# Minibinder design against a DUF3993 domain-containing protein

A loop tyrosine, one of several aromatic residues crowded into a short stretch of sequence, marks the binding site on this DUF3993 domain-containing protein from Priestia koreensis. The binder is a three-helix miniprotein of 63 residues. All structures and changes in binding described here are predictions, not measurements.

Target sequence: MKKHAMIVLALLMTFWTGNYASAKVNTVHPSRIEVFTFMHDAFQAQLKLSEAYHTKAETERVLTPYFSKSYTDQFLKENVVKEAQGYISYGGDLSPYYIPYFSYNGDTKMIYDDQKHKLYVYEYFPDETDGPVKYGDHYEMITLKLYGPQWKIVQYTFSKEKPVRSVKTFHEIKAD

Starting binder: MPRPSTRARVRAILRRQLRAATAAPLDNGETRRTIRRVLRYRRALKDADQDELLEILDWLESQ

Backbone model:
């Protein structure tokens, strides 16, 4: 078994045992475990909006711990509809602001840009062959930016090519 | 009374599959593959025409 699979499994066991909000990433140089926990919680926050109706204010409170205000506003505009019972996401056919489901292991690359205080989390996604929908080999990336003491997701990127170029200020944060 | 569109029917299936996969107690390769497939299909729905939606629906219902 890969070491990275063991790390991801332990993180997932923690999430499955309770209703705890995960800790926000509060350091300038967060560990891989801290970032992966944050990203998984961000993914779950987006799913929560498809599980039940919410007030508009609730939809914002669910997302803003993980996503910038601008990203939150775009997600709600594109993916959340108002109905008689409140606001809900149908997990819709508009995906540009849903974040990907990473492996959260050695295949998930994490690069810190020391100069811009940005964190890039990306992974290679091979072409999937089950069923009629195929995207080919590609990369998906999430960009985080430091806002005061907190990291927040600010951008999603889909790319046919590796999305991060090597520069002197970039530091890959490798799994142990 | 209007019937749900093909798009709405596909969305409902994908939502159910995603809920089931994310509720699983362990994240394994099959669970991850299922979640990624659902997300891939959701992304395709944006621009799918009726023939593509019917093909997707038929495949999902045959699983």
């Amino acid at each position: 078994m890969k070491k990275h699979a063991m790390i991801v499994l332990a993180l997932l066991m923690t999430f499955w045992t309770g209703n705890y909000a995960s800790a926000k990433v509060n350091t300038v140089h967060p560990s891989r475990i801290e970032v992966f926990t944050f990203m998984h919680d961000a993914f779950q926050a987006q799913l929560k909006l498809s599980e039940a109706y919410h007030t508009k204010a609730e939809t914002e409170r669910v997302l803003t711990p993980y996503f910038s205000k601008s990203y939150t506003d775009q997600f709600l505009k594109e993916n959340v509809v108002k109905e008689a019972q409140g606001y809900i996401s149908y997990g819709g056919d508009l995906s540009p602001y849903y974040i990907p489901y990473f492996s959260y292991n050695g295949d998930t690359k994490m690069i810190y840009d020391d100069q811009k205080h940005k964190l890039y989390v990306y992974e290679y996604f091979p072409d999937e062959t089950d069923g009629p929908v195929k995207y080919g080999d590609h990369y998906e990336m999430i960009t985080l930016k430091l806002y005061g003491p907190q990291w927040k997701i600010v951008q999603y990127t889909f790319s046919k090519e590796k999305p991060v170029r090597s520069v002197k200020t970039f530091h890959e944060i490798k799994a142990d | 009374m209007p019937r749900p569109s093909t798009r709405a029917r596909v969305r409902a299936i994908l939502r159910r599959q995603l809920r089931a996969a994310t509720a699983a107690p362990l994240d394994n390769g099959e669970t991850r593959r299922t979640i990624r497939r659902v997300l891939r299909y959701r992304r395709a729905l944006k621009d799918a025409d009726q023939d593509e939606l019917l093909e997707i629906l038929d495949w999902l219902e045959s699983q």

That tyrosine is the target's Y101. The binder's second helix runs past it and reaches the target loop spanning E128 to Y135, which the third helix also touches. The first helix meets the target's L47 and S50. Each round mutates the current lead, initially the starting binder.

## Round 1: A24G, P25A, R37I, L45I

The modelled interface deteriorates. Of these binder residues, only R37 has a steady contact, a salt bridge to target D130, which isoleucine cannot make. Binder R40 also loses its bonds to D130. Weaker attachment to that loop may contribute, though the mutations cannot be separated.

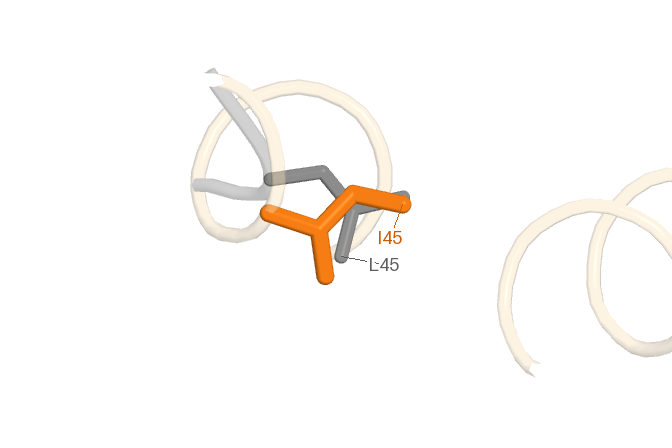
L45I, with the old binder laid onto the new pose, old side chain gray and new orange; target residues, blue in close-ups, are too distant to appear. Only one of the repeated predictions is pictured each time, with dashes for its possible hydrogen bonds; the text goes by what most predictions agree on, which may be fewer bonds.

## Round 2: R11K, D27S, I56A

The result is a large predicted loss, with no reliable placement of the binder. In the lead, I56 rests on target V133, and alanine would remove most of that hydrophobic surface. Binder R11 only grazes the target and D27 has no steady partner, making I56A a plausible but unproven cause.

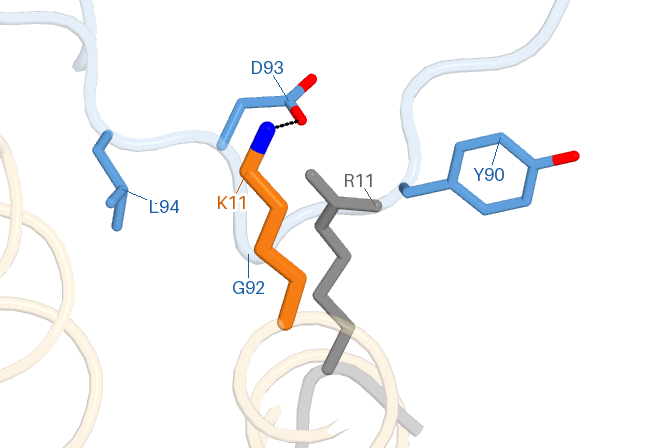
R11K beside target Y90, G92, D93 and L94.

## Round 3: I35V, R36M, E55D

This variant comes out behind in the prediction. Binder M36 lies against target Y101 and F125, but lacks arginine's hydrogen bonds to the Y101 backbone and S103 and its salt bridge to E123. The shorter D55 leaves target P132, while V35 keeps Y101 and adds F43. The new packing apparently fails to repay these losses.

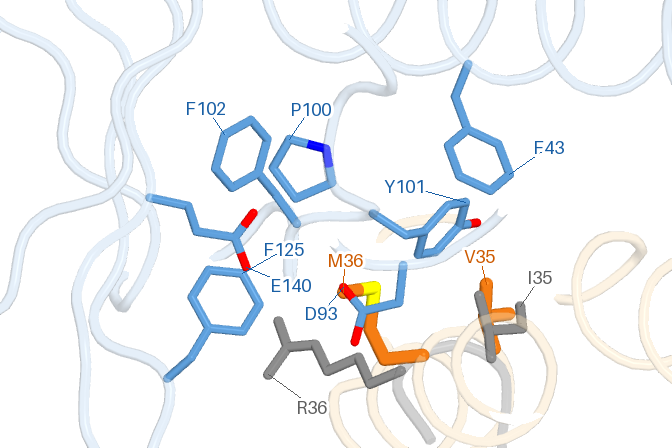
R36M and I35V near target F43, Y101 and F125.

## Round 4: L18V, L26Y, R32K, A44G

By the model, binding is far less likely, and the pose becomes uncertain. Binder L18, R32 and A44 previously touch target L47, Y101 and V133, respectively, and all become smaller. Glycine may also loosen helix 2, while Y26 adds bulk to a binder loop.

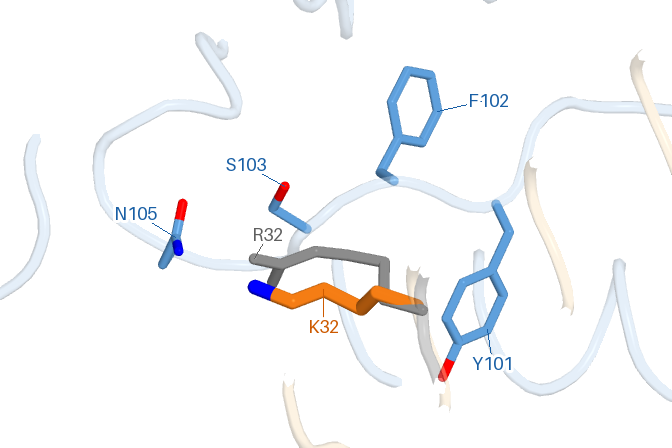
R32K with target Y101, F102, S103 and N105.

## Round 5: R33W, E55Q, I56L

The modelled interaction gets weaker. Binder W33 finds no steady partner, Q55 only brushes target P132, and L56 moves from V133 to P132. Binder R40 and Y41 also lose their bonds to target D130, suggesting that small changes in helix 3 can alter how this whole loop sits.

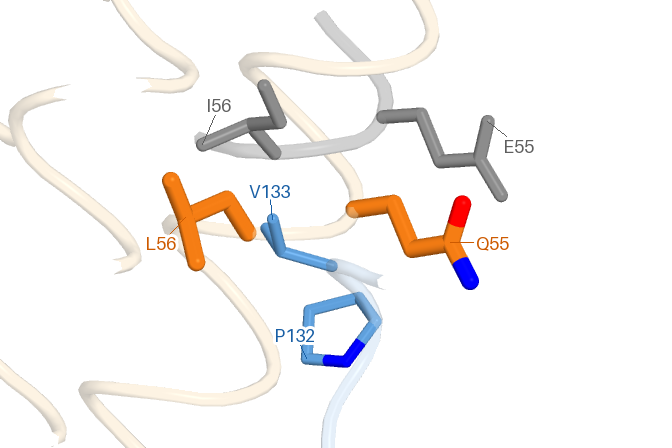
I56L and E55Q against target P132 and V133.

## Round 6: R15A, R36Y, R40F

The variant falls far behind in the prediction and has no convincing docked arrangement. In the lead, binder R15 bonds to the backbone of target S50, R36 to Y101, S103 and E123, and R40 to D130 and V133. Alanine and rigid rings are poor substitutes for arginine's long, flexible hydrogen-bond donor.

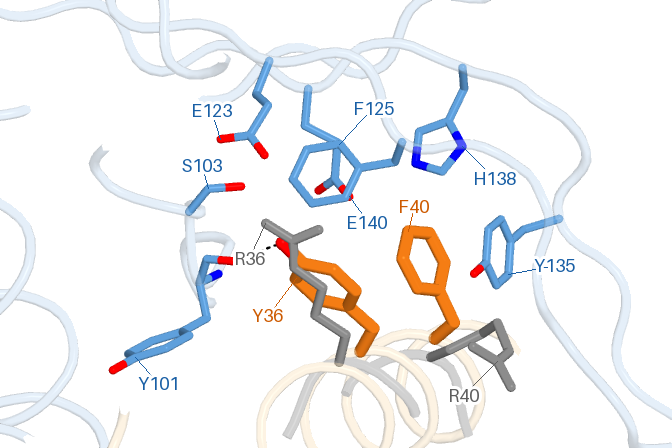
R40F and R36Y among target Y101, E123, F125 and Y135.

## Round 7: R7N, A44F, L45R

A large predicted loss follows, leaving the binder's position unresolved. Binder R7 and L45 have no steady target contacts in the lead, but A44 sits against target V133, with a backbone hydrogen bond to Y135. Phenylalanine may be too large for so close an approach.

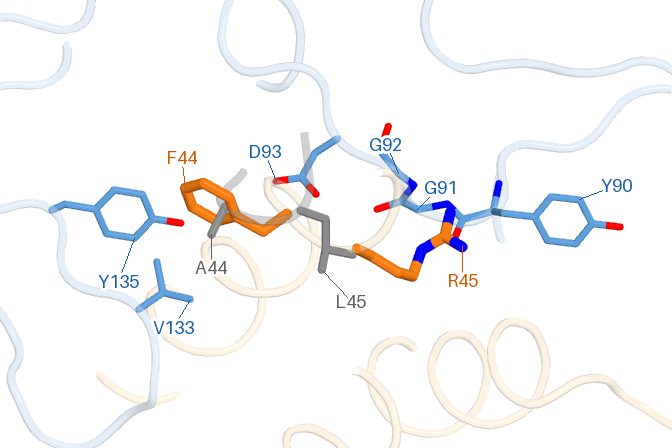
L45R and A44F near target Y90, V133 and Y135.

## Round 8: R33K, R37Q, A44G, L45Q

The modelled interface deteriorates. The binder shifts, with G44 scarcely reaching target V133 and no longer bonding to Y135. Q37 gives up target D130, K33 remains unengaged and Q45 skims target Y90. Since this variant still docks, A44G alone is unlikely to explain the collapse in round 4.

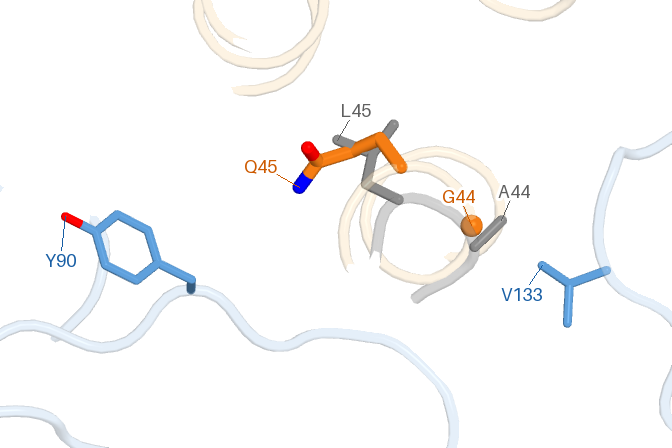
A44G and L45Q near target Y90 and V133, with the old binder laid onto the new pose.

## Round 9: D27L, R36K, Y41W, K46N

The modelled interaction gets much weaker, and no dependable complex emerges. Lysine keeps the charge at binder position 36 but has fewer ways to donate hydrogen bonds. Tryptophan enlarges the ring that lies on target P132 and V133, and N46 shortens a side chain touching target L94. Any of these could matter.

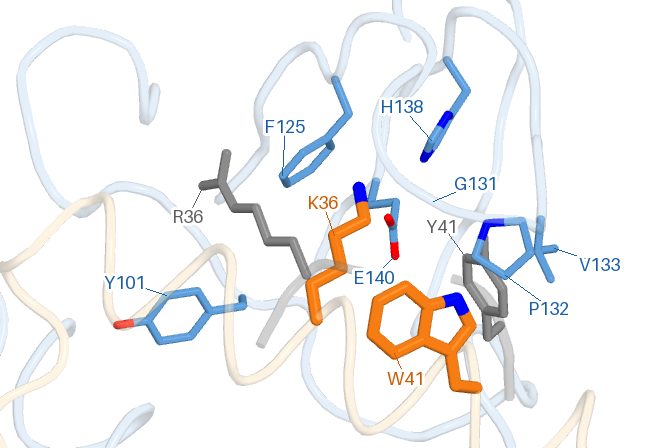
Y41W and R36K near target Y101, F125, P132 and V133.

## Round 10: R32N, R36N, R37K

This combination is less likely to bind, by the model. Binder N36 keeps the hydrogen bond to the target's Y101 backbone but loses S103, E123 and F125. N32 makes only glancing contact, and K37 does not engage target D130. Asparagine appears too short to span these gaps.

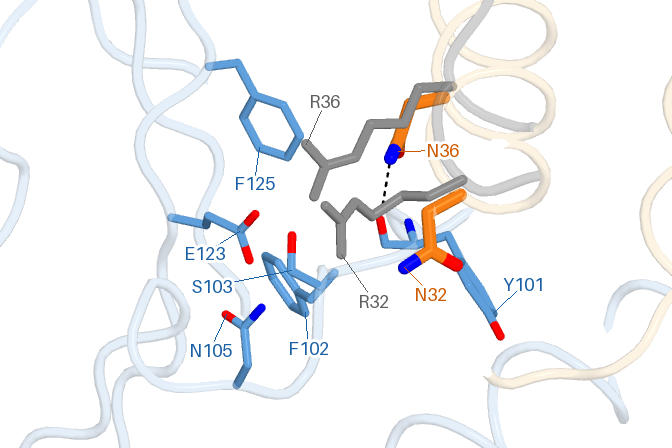
R36N and R32N beside target Y101, S103, E123 and F125.

## Round 11: L26V, N28T, R36Q, E52H

These mutations bring a predicted gain, and the variant becomes the current lead. Binder Q36, one carbon longer than asparagine, bonds to both the target's Y101 backbone and S103 while lying against Y101 and F125. H52 adds a hydrogen bond to the backbone of target P132, where glutamate had no steady contact. V26 and T28 have no lasting partners.

Elsewhere, binder I35 gains target F43, L39 gains P100 and Y41 bonds to E128. The salt bridges from position 36 to target E123 and from R37 to D130 disappear, so neither seems essential. Q36 and H52 are likely contributors, but neither is tested alone.

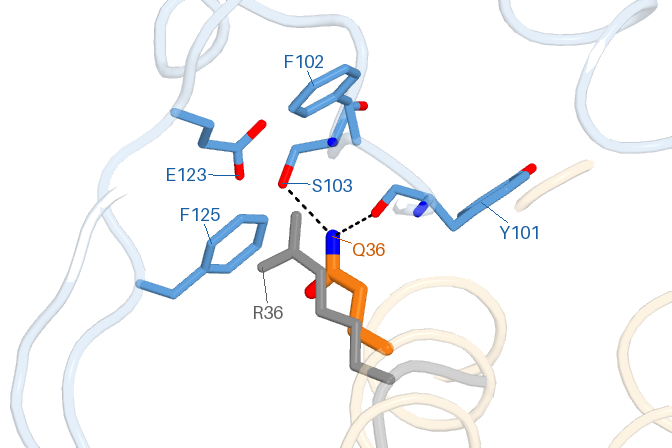
R36Q with target Y101, F102, S103, E123 and F125.

## Round 12: R15L, Y41I, A44V

Against the new lead, the variant comes out behind in the prediction. Binder L15 touches target S50 without bonding to it, I41 keeps P132 and V133 but loses E128, and V44 trades its backbone bond to Y135 for packing. Binder Q36 also loses its bond to target S103. Hydrophobic contact seems an inadequate replacement for these hydrogen bonds.

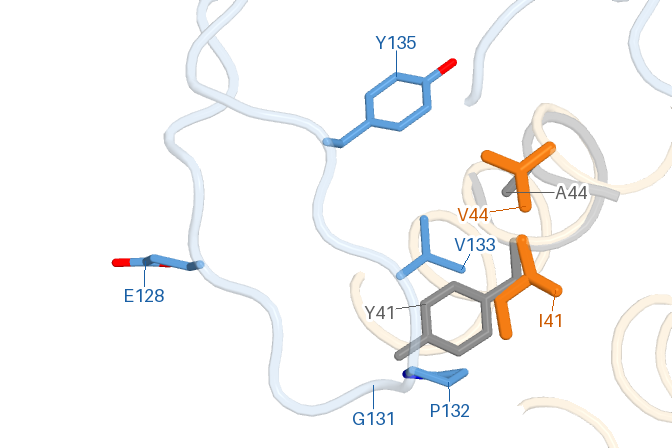
Y41I and A44V along target E128, P132, V133 and Y135.

## Round 13: R19L, D27Y, Q36H, Y41N

The predicted loss is large, and the binder has no settled pose. In the current lead, D27 and Q36 both bond to target Y101, and rings may not reproduce their geometry. N41 removes the aromatic surface covering target P132 and V133, whereas R19 has little contact to lose.

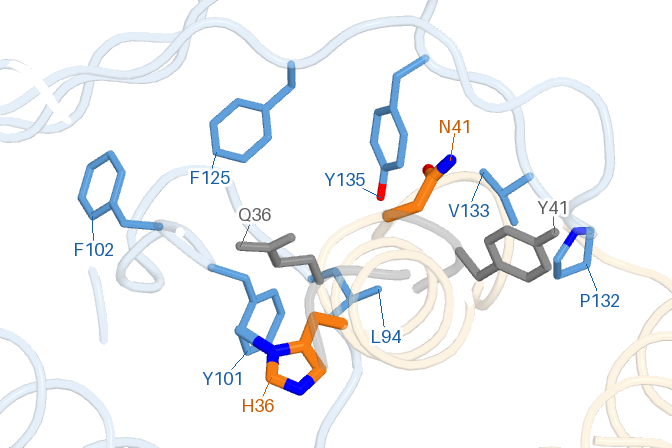
Q36H and Y41N near target Y101, F125, P132 and V133.

## Round 14: L18F, D27N, R43Y, E55S

Binding becomes far less likely by the model, which cannot place the variant with confidence. Binder R43 previously pairs with target E140 and bonds to Y156, a polar setting that may not suit an uncharged ring. The other mutations alter residues touching target L47, Y101 and P132, so the cause stays open.

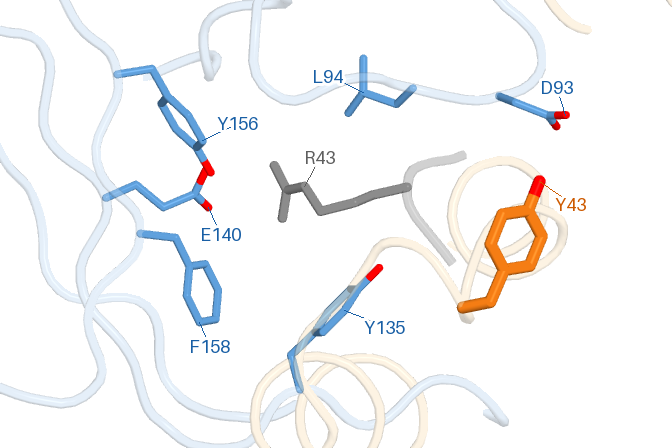
R43Y near target Y135, E140 and Y156, with the variant laid onto the earlier design's pose.

## Round 15: L18V, R19H, I35V, L39N

The modelled interface deteriorates sharply, leaving no trustworthy pose. Binder L39 normally nestles among target F43, P100 and Y101, where a polar amide would be poorly satisfied. I35V still docks in round 3, which points toward L39N, although L18V also appears in the heavy loss of round 4.

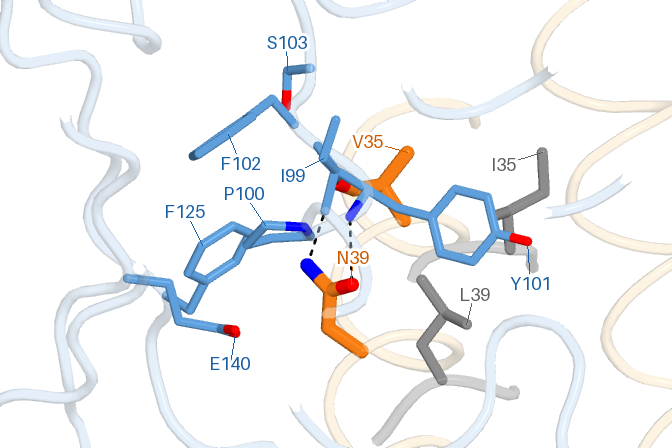
L39N and I35V beside target P100, Y101 and F125.

## Round 16: R7H, Q36Y, K46N

This variant lands far behind in the prediction, with its docking undetermined. Binder R7 and K46 both lie by target D93 in the lead, so removing their charges may hurt. Tyrosine at 36 again accompanies a large loss, perhaps because it crowds target Y101 and F125.

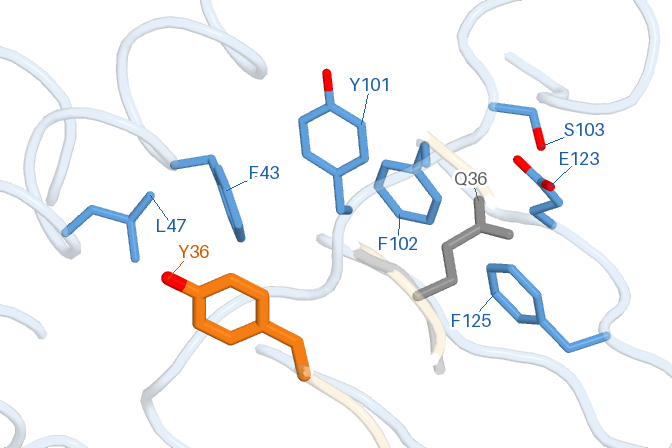
Q36Y near target Y101, S103 and F125, with the variant laid onto the earlier design's pose.

## Round 17: R11M, Q36L, E55D

Here the modelled interaction gets much weaker, and no credible pose remains. Methionine cannot keep binder R11's salt bridge to target D93, nor can leucine supply Q36's side-chain hydrogen bonds. D55 repeats the shortening that loses target P132 in round 3.

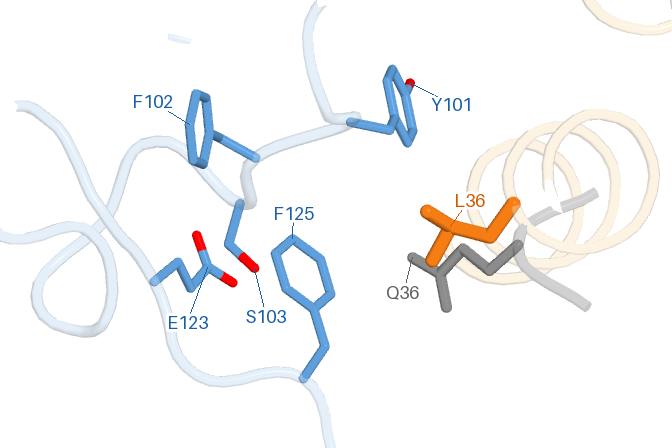
Q36L facing target Y101, S103 and F125.

## Round 18: D27P, R32I, R42Q

The modelled interface improves, and all three mutations are kept. Binder Q42 moves from target G91 to G92 and L94, forming a backbone-to-backbone hydrogen bond with L94. Its neighbour R43 gains a bond to the backbone of target S95 while releasing E140. I32 keeps the packing on target Y101 and S103 but drops a bond to S103, and P27 gives up the bond to Y101.

Closer backbone pairing around target L94 may outweigh these losses, and proline may stiffen the binder's loop, but the individual contributions are unknown.

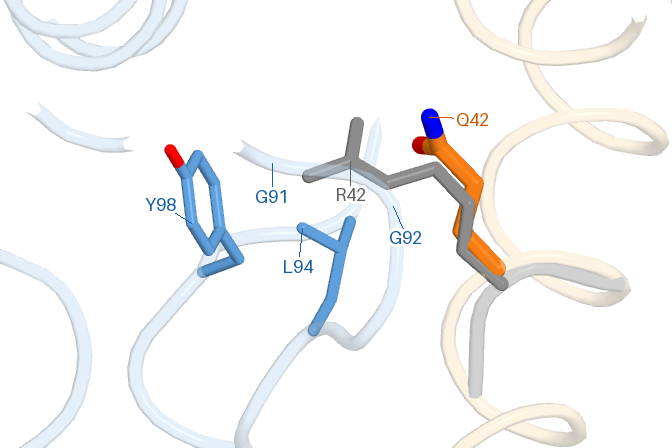
R42Q beside target G91, G92, L94 and Y98.

## The resulting design

The round 18 design is the best overall, carrying L26V, D27P, N28T, R32I, R36Q, R42Q and E52H. Its interface is confidently modelled, and it comes out far ahead of the start in the prediction.

Final binder: MPRPSTRARVRAILRRQLRAATAAPVPTGETIRTIQRVLRYQRALKDADQDHLLEILDWLESQ

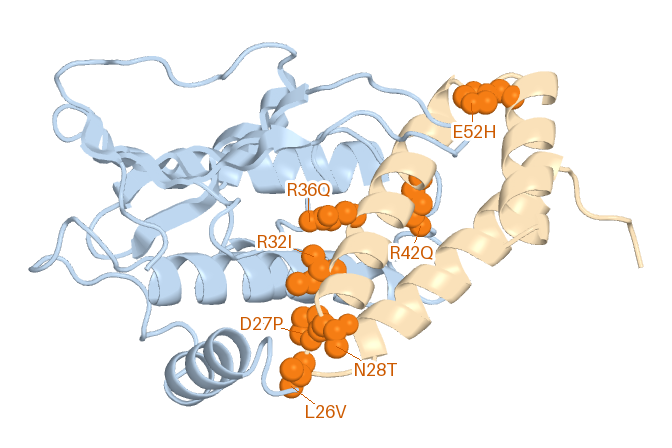
The final complex, with the target pale blue, the binder pale orange and side chains that differ from the start as orange spheres.

## What this target wants

The predictions favor a central helix that combines hydrophobic packing with hydrogen bonds to exposed loop backbone. Binder I32, I35 and L39 provide aliphatic cover for target Y101, with the latter two also reaching F43. Position 36 appears to need a flexible polar side chain that reaches both the target's Y101 backbone and S103, and glutamine does so without a charge.

Farther along, the favored design sets Q42 and R43 against the backbone of target L94 and S95, and R40 and a small A44 against Y135. Binder Y41 covers target P132 and V133 while bonding to E128, supported by H52, E55, I56 and W59 along the same loop. On helix 1, R11 pairs with target D93, R15 bonds to the S50 and Y90 backbones, and T22 rests on F43 and L47.

The predictions argue against rings or purely hydrophobic side chains at 36, a polar residue at 39, replacing the tyrosine at 41 or the alanine at 44, and shortening 55 or 56. Several salt bridges, by contrast, prove dispensable in the model. Because every round combines mutations, these preferences are inferences rather than isolated effects.